# Mutations in an antibody Fv modelled against an Aeromicrobium EF-hand domain-containing protein

Target, the EF-hand domain-containing protein: MAHLSDEHLKAAQAVVERVGAYQETAPDRDTAKELRDGMEEAGVALSDGDLATLVDAIDDRGVVDVAEVLG

Starting Fv, numbered sequentially along each chain: VH: EVQLVESGGGLVQPGRSLRLSCTTSGFNFSKRHMSWFRQAPGKGLEWVGFIKSKSYGGTAEYAAFVKGRFTISRDDSRSIAYLQMTSLKPEDTAVYYCSRISFLFRANDYWGQGTLVTVSS VL: DILMTQTPLSLSVTPGQPASISCKSSQSLLINNKFNMLYWYLQKPGQSPQLLIYEGSNRFSGVPERFSGSGSGTDFTLKIRRVEAEDVGVYYCMQSFQLPYTFGQGTKVEIK

Modelled complex:
Amino acid sequence: MAHLSDEHLKAAQAVVERVGAYQETAPDRDTAKELRDGMEEAGVALSDGDLATLVDAIDDRGVVDVAEVLG
Amino acid sequence: EVQLVESGGGLVQPGRSLRLSCTTSGFNFSKRHMSWFRQAPGKGLEWVGFIKSKSYGGTAEYAAFVKGRFTISRDDSRSIAYLQMTSLKPEDTAVYYCSRISFLFRANDYWGQGTLVTVSS
Amino acid sequence: DILMTQTPLSLSVTPGQPASISCKSSQSLLINNKFNMLYWYLQKPGQSPQLLIYEGSNRFSGVPERFSGSGSGTDFTLKIRRVEAEDVGVYYCMQSFQLPYTFGQGTKVEIK
């Protein structure tokens, strides 16, 4: 369950969009590491469970909607 | 606040070596990739290379013109990036800039003030 | 290597008037049909470069609203709605779509 404000959801979405898009051009990259580092830069705190859920969704589908995936 | 300060530039004869330092503060250096750029006097900007953070392998990439002569390295304990230049040529004369890479923006968001390297007899 | 072509290379502007700078790349900079790996930098006289626009159209933090970026793929434009004296310097576009990263030749903006 995501307890993110609208501001934090927007920031998280921006991170996911870039991590997912960049994965297509560098498939041997570590999605979990990039997602964690991007969220830290954006000031968004996600649980390990939420991060794992997003990593799986990004690895499966690329760019995803954070609110939908964690919803 | 985010600061990057290049040092180690100066006048050097062709064929000699010089090590530039990029001393940083105000951010977590160990998690950031770092870039080097240069600008010959009166000319445009040119990418020299970058080094990845150690969690991403710590490897470096270089522009073709400097590969084999320059080495980029990092000391995370001191928050310093280095550019080791060898076999310097007059065409390496430039102001050298370091810059950090933003994960969020995929861009070089902060730059140092630059350090001048002059390669001349 | 991706060639980046800026036009014009030099621009003289009366304060308060608009300025427009074109950047064209030799191949598309668009990834996943969504993000252009195109950036605009300003280098003021005697200073290091500073980031103005990332991903073709997004203003970096602290950049005045008079700056705007537009375009996609291979054709990009930087506009300054009303040029101010502090806007003088050399403007560069840069691509980070693939190595080696490359810049345009620069556009020098001066006040006349």
């Amino acid at each position: 369950m995501a307890h993110l404000s609208d501001e934090h959801l927007k920031a998280a979405q921006a991170v996911v969009e870039r991590v997912g898009a960049y994965q297509e051009t560098a498939p041997d990259r570590d999605t979990a590491k990039e997602l964690r580092d991007g969220m830290e830069e954006a000031g968004v705190a996600l649980s390990d469970g939420d991060l794992a859920t997003l990593v799986d969704a990004i690895d499966d589908r690329g760019v995803v909607d954070v609110a939908e995936v964690l919803g | 606040e985010v600061q990057l300060v290049e040092s180690g530039g100066g006048l050097v004869q062709p064929g000699r070596s010089l090590r530039l330092s990029c001393t940083t503060s105000g951010f977590n250096f160990s998690k950031r990739h770092m870039s080097w750029f240069r600008q010959a006097p009166g000319k445009g900007l040119e990418w020299v290379g970058f080094i990845k953070s150690k969690s991403y392998g710590g490897t470096a990439e270089y522009a073709a013109f400097v590969k084999g002569r320059f080495t980029i390295s990092r000391d995370d304990s001191r928050s310093i990036a280095y550019l080791q230049m060898t076999s310097l040529k007059p065409e390496d004369t430039a102001v050298y800039y370091c810059s950090r890479i933003s994960f969020l923006f995929r861009a070089n968001d902060y730059w140092g003030q630059g350090t001048l390297v002059t390669v001349s007899s | 290597d991706i060639l980046m072509t800026q036009t014009p290379l030099s621009l003289s502007v009366t304060p308060g008037q608009p300025a427009s700078i074109s950047c064209k790349s030799s191949q598309s900079l668009l990834i996943n049909n969504k993000f252009n790996m195109l950036y605009w930098y300003l280098q003021k006289p005697g200073q290091s470069p500073q980031l103005l626009i990332y991903e073709g159209s997004n203003r970096f933090s602290g950049v005045p609203e008079r700056f705007s970026g537009s375009g996609s793929g291979t054709d990009f434009t930087l506009k300054i709605r009303r040029v101010e004296a502090e806007d003088v310097g050399v403007y560069y576009c840069m691509q980070s779509f693939q190595l080696p990263y490359t810049f345009g030749q620069g556009t020098k903006v001066e006040i006349k």

All structures, and all judgments of whether binding rises, falls or holds, are computed rather than measured.

## VH F103→N + VH R106→S + VL N32→D

This design is evaluated against the starting Fv, and the predicted effect on binding is neutral. In CDR-H3, VH N103 keeps phenylalanine's contact with target D37 and backbone hydrogen bond to target E41. VH S106 removes a positive charge near target R29 but only grazes target Y22, which arginine lay against. In CDR-L1, VL D32 still touches target A21 but brings negative charge near target E24. Gains and losses may cancel, and the starting Fv remains the parent.

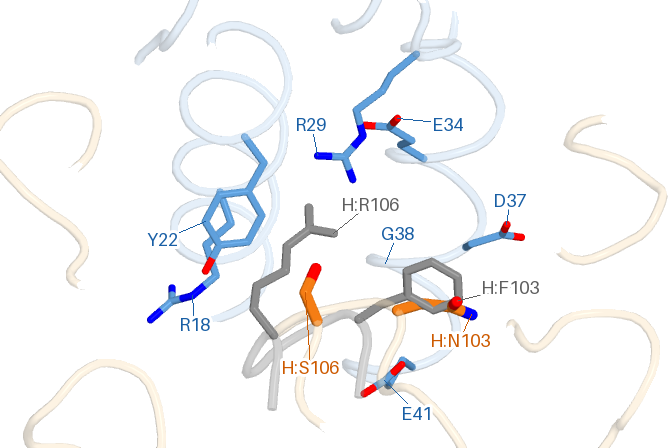
VH F103→N + VH R106→S near target Y22, R29, D37 and E41, with old side chains gray, new ones orange and target residues blue. Each close-up shows one of several predicted models, with close polar atoms joined by dashes; the discussion ignores those that don't recur across predictions.

## VH R106→D + VL E55→D

This variant is predicted to bind more weakly than the parent and is dropped. It cannot be placed reliably on the target. In the parent, VL E55 of CDR-L2 forms a salt bridge with target R18, which the shorter aspartate may struggle to reach. VH D106 may also make a poor partner for the ring of target Y22.

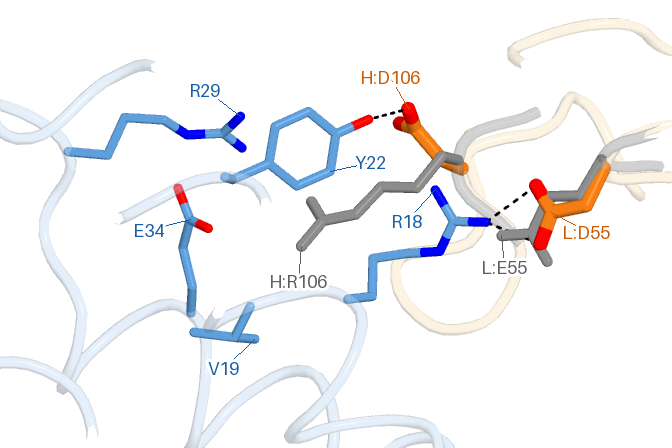
VH R106→D + VL E55→D near target R18, Y22 and R29.

## VH F103→M + VH R106→H + VL K34→R

Scoring these mutations suggests better binding, and the design becomes the parent. VH H106, probably uncharged, keeps the contact with target Y22 without a like charge beside target R29. VH M103 retains the backbone bond to target E41 but leaves target D37. In CDR-L1, VL R34 trades lysine's salt bridge with target E17 for contact with target V63. Charge relief may help, but with contacts also lost, the source of the gain is unclear.

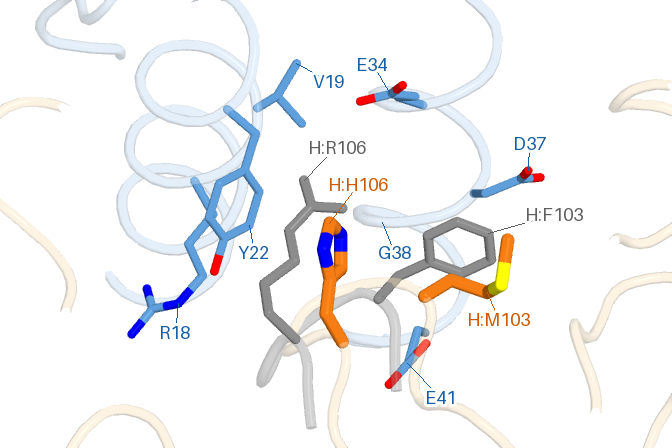
VH F103→M + VH R106→H near target Y22, D37 and E41.

## VH Y56→L + VH S102→R

If the Fv takes on this pair, its engagement with the target will likely be severely impaired, so the parent stays. No dependable pose emerges. VH Y56 in CDR-H2 rests on target K33 and E34 and hydrogen-bonds to target D37, a bond leucine's side chain cannot make. VH S102 in CDR-H3 hydrogen-bonds to target E41, where arginine offers a complementary charge but may be too large.

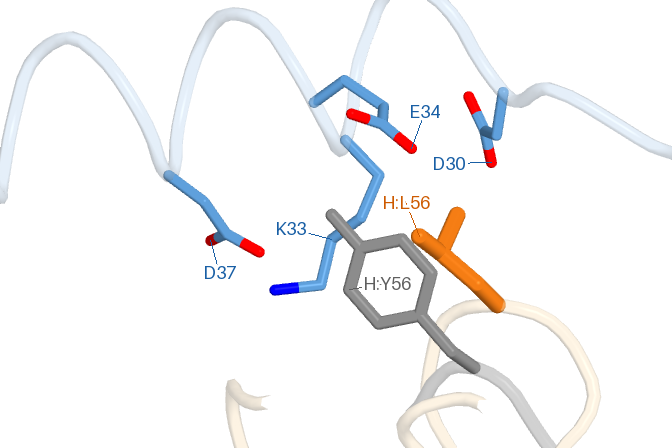
VH Y56→L near target K33, E34 and D37.

## VH L104→V + VL I31→L

If these mutations are made, binding is likely to be poorer, and neither is kept. In CDR-H3, VH V104 holds target V15 and picks up target G38 and E41, but loses leucine's contact with target R18 and backbone bond to E41. In CDR-L1, VL L31 keeps target Y22 but loses target T25. VL E55 also stops packing against R18, so weaker coverage of that arginine may contribute.

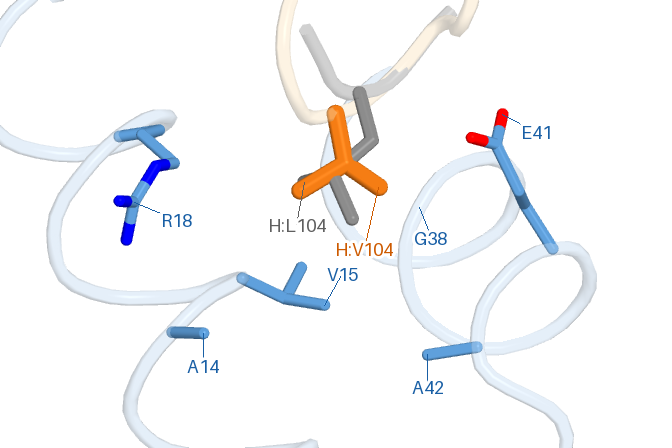
VH L104→V near target V15, R18, G38 and E41.

## VH Y56→N + VL F35→Y

The predicted binding outlook for this pair is strongly negative, and the parent stands. The complex cannot be modelled with confidence. Asparagine can hydrogen-bond but lacks the reach and flat surface that VH Y56 presents to target K33, E34 and D37. VL F35 in CDR-L1 lies against helical target residues E17, R18 and A21, where an added hydroxyl may fit poorly.

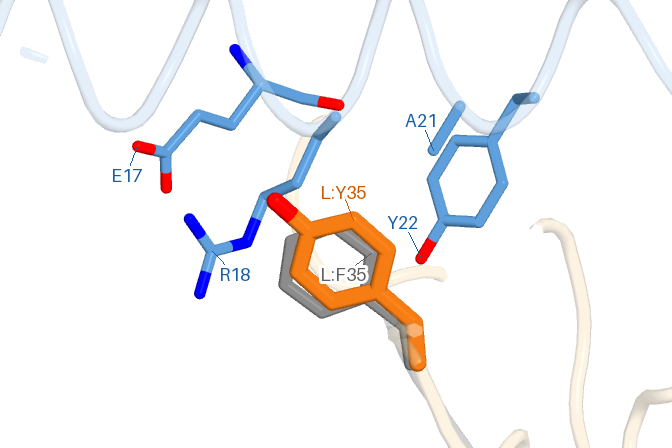
VL F35→Y laid onto the earlier design's pose, near target E17, R18 and A21.

## VH H106→R + VL N32→S

On evaluation, the computed call for this pair is neutral, leaving the parent in place. VH R106 gives up histidine's packing on target Y22 and gains a salt bridge with target E34, offset perhaps by nearby target R29. VL S32 preserves asparagine's contact with target A21 and hydrogen bond to target E24, and adds a bond to the A21 backbone. The extra polar contacts bring no evident advantage.

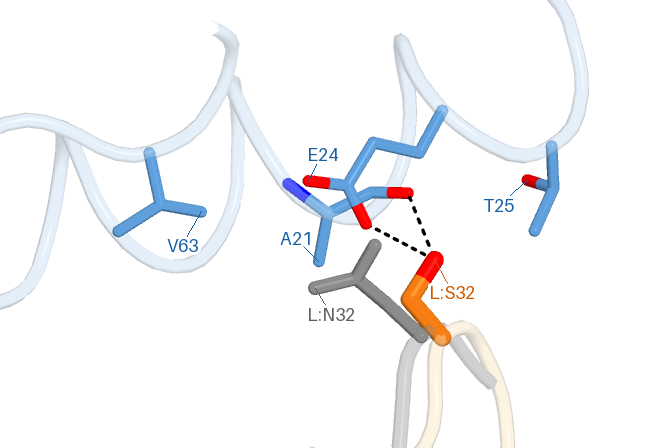
VL N32→S near target A21, E24 and T25.

## VL F35→T + VL N58→I

This variant is expected to be a far weaker binder than the parent and is set aside. Its position on the target is unresolved. Threonine is probably too small to replace the VL F35 ring across target E17, R18 and A21. VL N58 in CDR-L2 only brushes R18, making the ring the likelier loss, though neither mutation is tested alone.

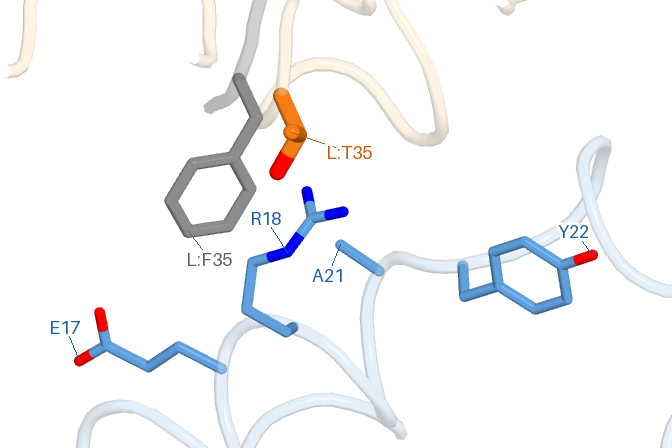
VL F35→T near target E17, R18 and A21.

## VH L104→Y + VL N32→G

Scoring this pair suggests improved binding, and both mutations enter the parent. VH Y104 keeps leucine's contacts with target V15 and R18, extends to target A14, E41 and A42, and hydrogen-bonds to R18, though the backbone bond to E41 goes. VL G32 gives up the hydrogen bond to target E24 and scarcely meets the target. A broad ring with a polar tip plausibly suits this partly nonpolar, partly charged patch, although glycine may also contribute.

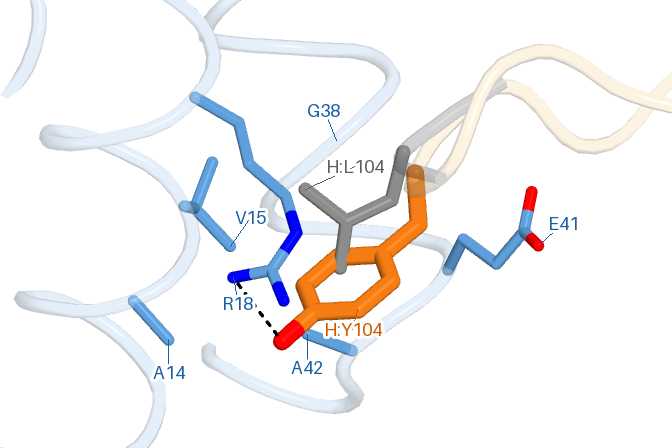
VH L104→Y near target A14, V15, R18, E41 and A42.

## VH K31→N + VH S102→Q

With these mutations, engagement with the target will likely be greatly impaired, and both are discarded. No trustworthy pose is obtained. Neutral asparagine cannot reproduce the salt bridge from VH K31 in CDR-H1 to target E40. Glutamine, like arginine earlier, may be too long for the site where VH S102 bonds to target E41.

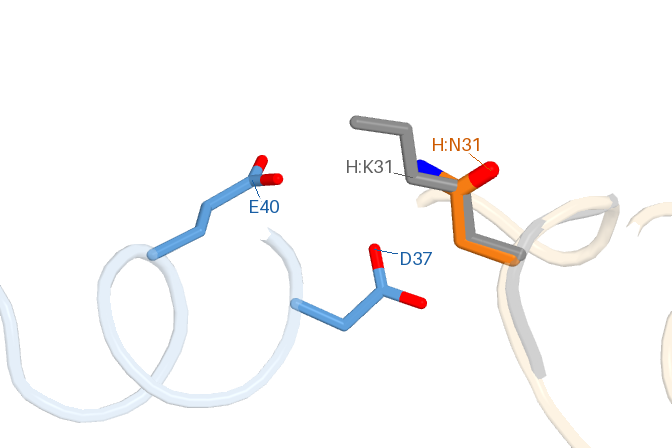
VH K31→N laid onto the earlier design's pose, near target D37 and E40.

## VH N28→T + VH M34→I

If this pair is introduced, binding is likely to be comparable, and the parent is retained. Neither CDR-H1 position touches the target consistently, before or after. Elsewhere, VH F105 gains a backbone hydrogen bond to target Y22 and VL I31 meets target A21, without apparent benefit.

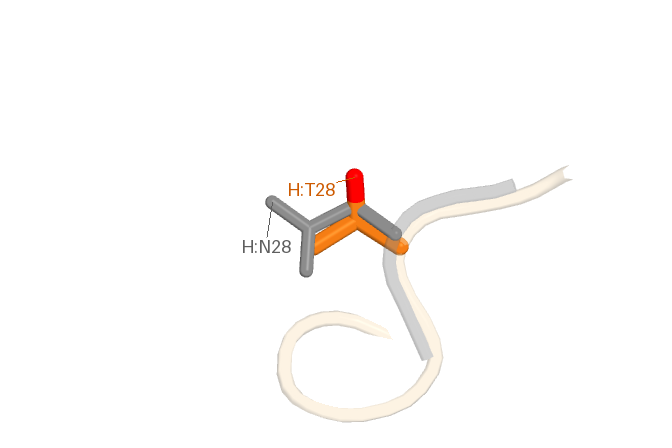
VH N28→T, with no target residue close enough to be drawn.

## VH S55→P + VH M103→L + VL I31→W

The modelled binding outlook here is sharply negative, so nothing carries forward. In CDR-H2, VH P55 loses serine's backbone hydrogen bond to target K33; proline has no amide hydrogen and constrains the loop. VH L103 keeps methionine's contacts with target D37 and E41, while VL W31 retains target Y22 and adds a hydrogen bond to target T25. Proline is a plausible cause, but strain from the bulky tryptophan cannot be excluded.

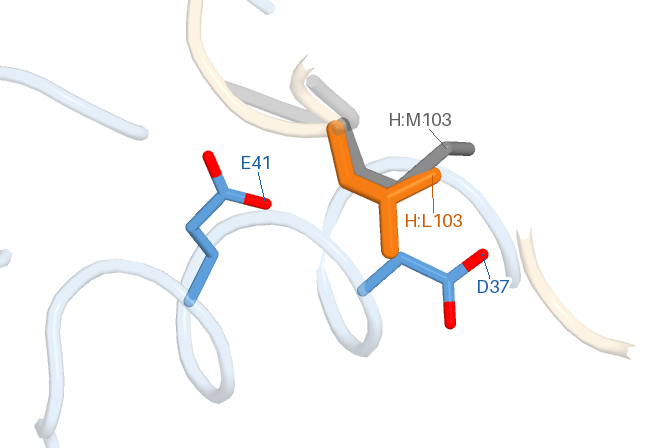
VH M103→L near target D37 and E41.

## VH S55→D + VH Y56→R + VL G32→R

Evaluation of this design returns a highly unfavorable binding prediction, and the parent is unchanged. No pose is convincing. The new CDR-H2 charges look complementary to target K33 and D37, but may disrupt the backbone bond from VH S55 and cannot reproduce the VH Y56 ring. VL R32 adds bulk where glycine just skims target A21, E24 and T25.

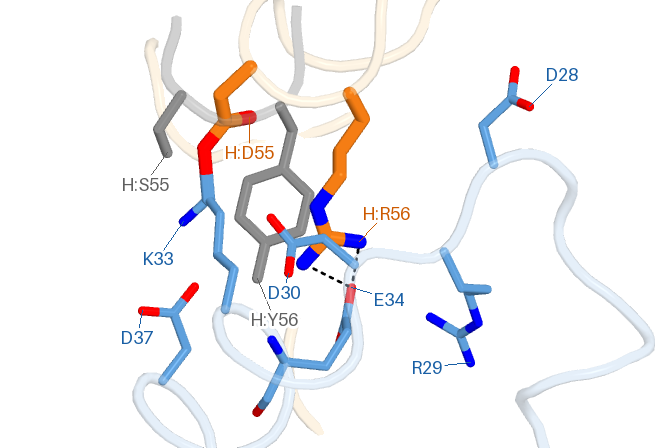
VH S55→D + VH Y56→R near target K33, E34 and D37.

## VL Y54→E + VL E55→M

This variant is predicted to bind far more weakly than the parent and is not pursued. Its placement is uncertain. Methionine cannot maintain the VL E55 salt bridge with target R18. An acid at framework position VL 54, where tyrosine only grazes R18, apparently does not compensate.

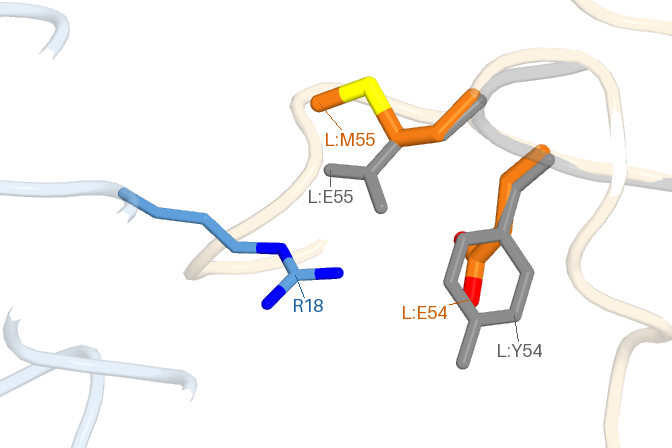
VL Y54→E + VL E55→M laid onto the earlier design's pose, near target R18.

## VH Y104→L + VH H106→I

Scoring these mutations suggests much poorer binding, and the parent is kept. VH L104 regains the backbone bond to target E41 but loses tyrosine's contacts with target A14 and A42 and its hydrogen bond to target R18. VH I106 touches target Y22, as histidine does. The loss supports a role for tyrosine, though isoleucine may add to it.

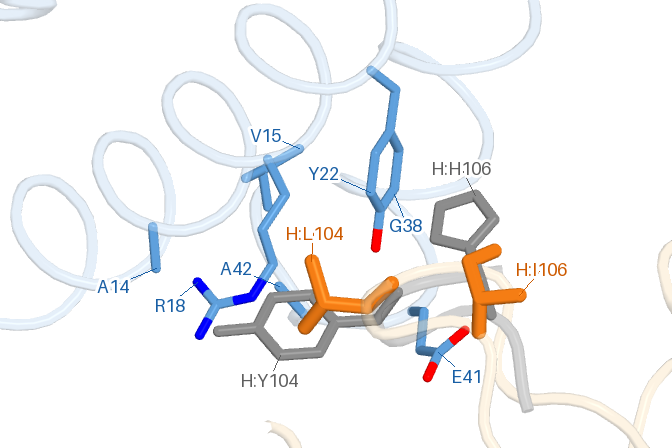
VH Y104→L + VH H106→I near target A14, R18, Y22 and A42.

## VH Y104→L + VH H106→R + VL R34→L

If the Fv takes on these mutations, its engagement will likely be impaired, and they are not adopted. VH L104 again forfeits target A14, A42 and the hydrogen bond to target R18. VH R106 keeps target Y22, adding a hydrogen bond to it and a salt bridge with target E34, but sits near target R29. VL L34, like arginine, touches target V63. The new polar contacts may only partly offset the missing tyrosine.

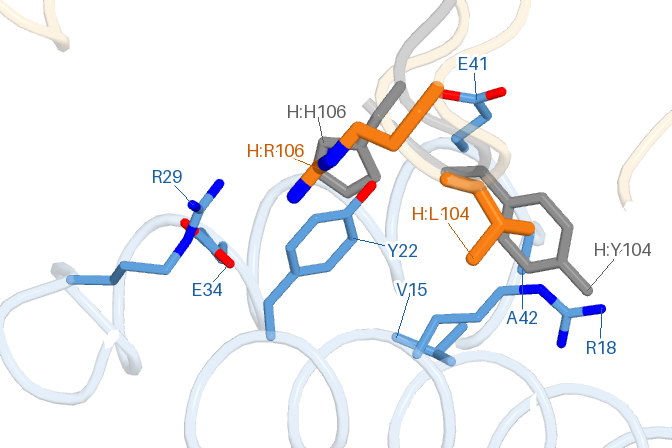
VH Y104→L + VH H106→R near target R18, Y22, R29 and E34.

## VH S55→T + VL Y101→P

If this pair is made, binding is likely to be better, and the design becomes the parent. VH T55 preserves the backbone bond to target K33 and now also packs against it, plausibly through its added methyl group. VL position 101 in CDR-L3 has no persistent target contact as either residue, but proline could act through loop shape.

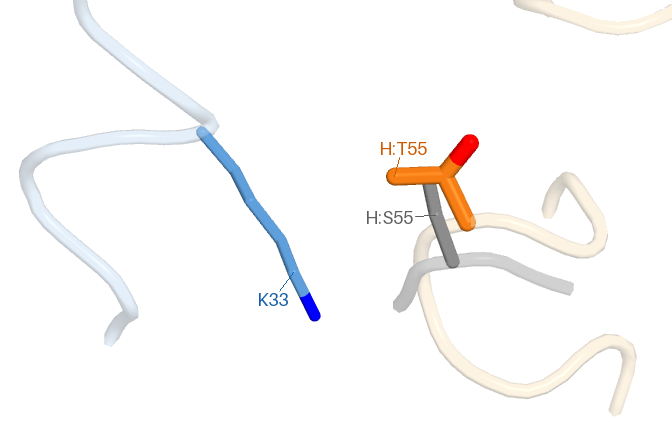
VH S55→T beside target K33.

## The resulting Fv

The best design carries VH S55→T + VH F103→M + VH L104→Y + VH R106→H + VL N32→G + VL K34→R + VL Y101→P. It is predicted to bind far better than the starting Fv, with moderate confidence in the modelled interface.

Its sequence: VH: EVQLVESGGGLVQPGRSLRLSCTTSGFNFSKRHMSWFRQAPGKGLEWVGFIKSKTYGGTAEYAAFVKGRFTISRDDSRSIAYLQMTSLKPEDTAVYYCSRISMYFHANDYWGQGTLVTVSS VL: DILMTQTPLSLSVTPGQPASISCKSSQSLLIGNRFNMLYWYLQKPGQSPQLLIYEGSNRFSGVPERFSGSGSGTDFTLKIRRVEAEDVGVYYCMQSFQLPPTFGQGTKVEIK

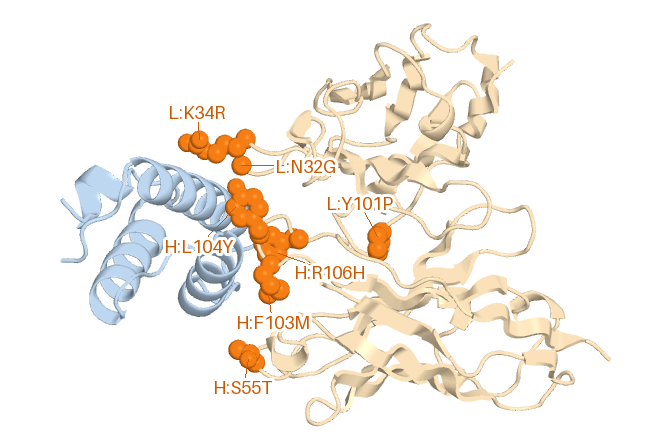
The whole final complex, with the target pale blue, the binder pale orange and side chains that differ from the start as orange spheres.

## What the predictions favor against this target

Because mutations come in groups, each preference is an inference. Around target R18, the predictions favor tyrosine at VH 104, phenylalanine at VL 35 and glutamate at VL 55, combining broad packing with a hydrogen bond and a salt bridge. Along the acidic helix, they favor keeping VH K31 paired with target E40, and VH R32 and a small polar VH S102 with target E41. Target K33, E34 and D37 suit the ring and hydroxyl of VH Y56, beside a compact threonine at VH 55.

Histidine at VH 106 and isoleucine at VL 31 serve target Y22, while VH 103 and VL 32 appear more tolerant. The predictions argue against replacing the key aromatics, enlarging VH 102, putting proline at VH 55, or removing the charges facing target R18 and E40. Extra contacts or complementary charges alone do not reliably improve predicted binding.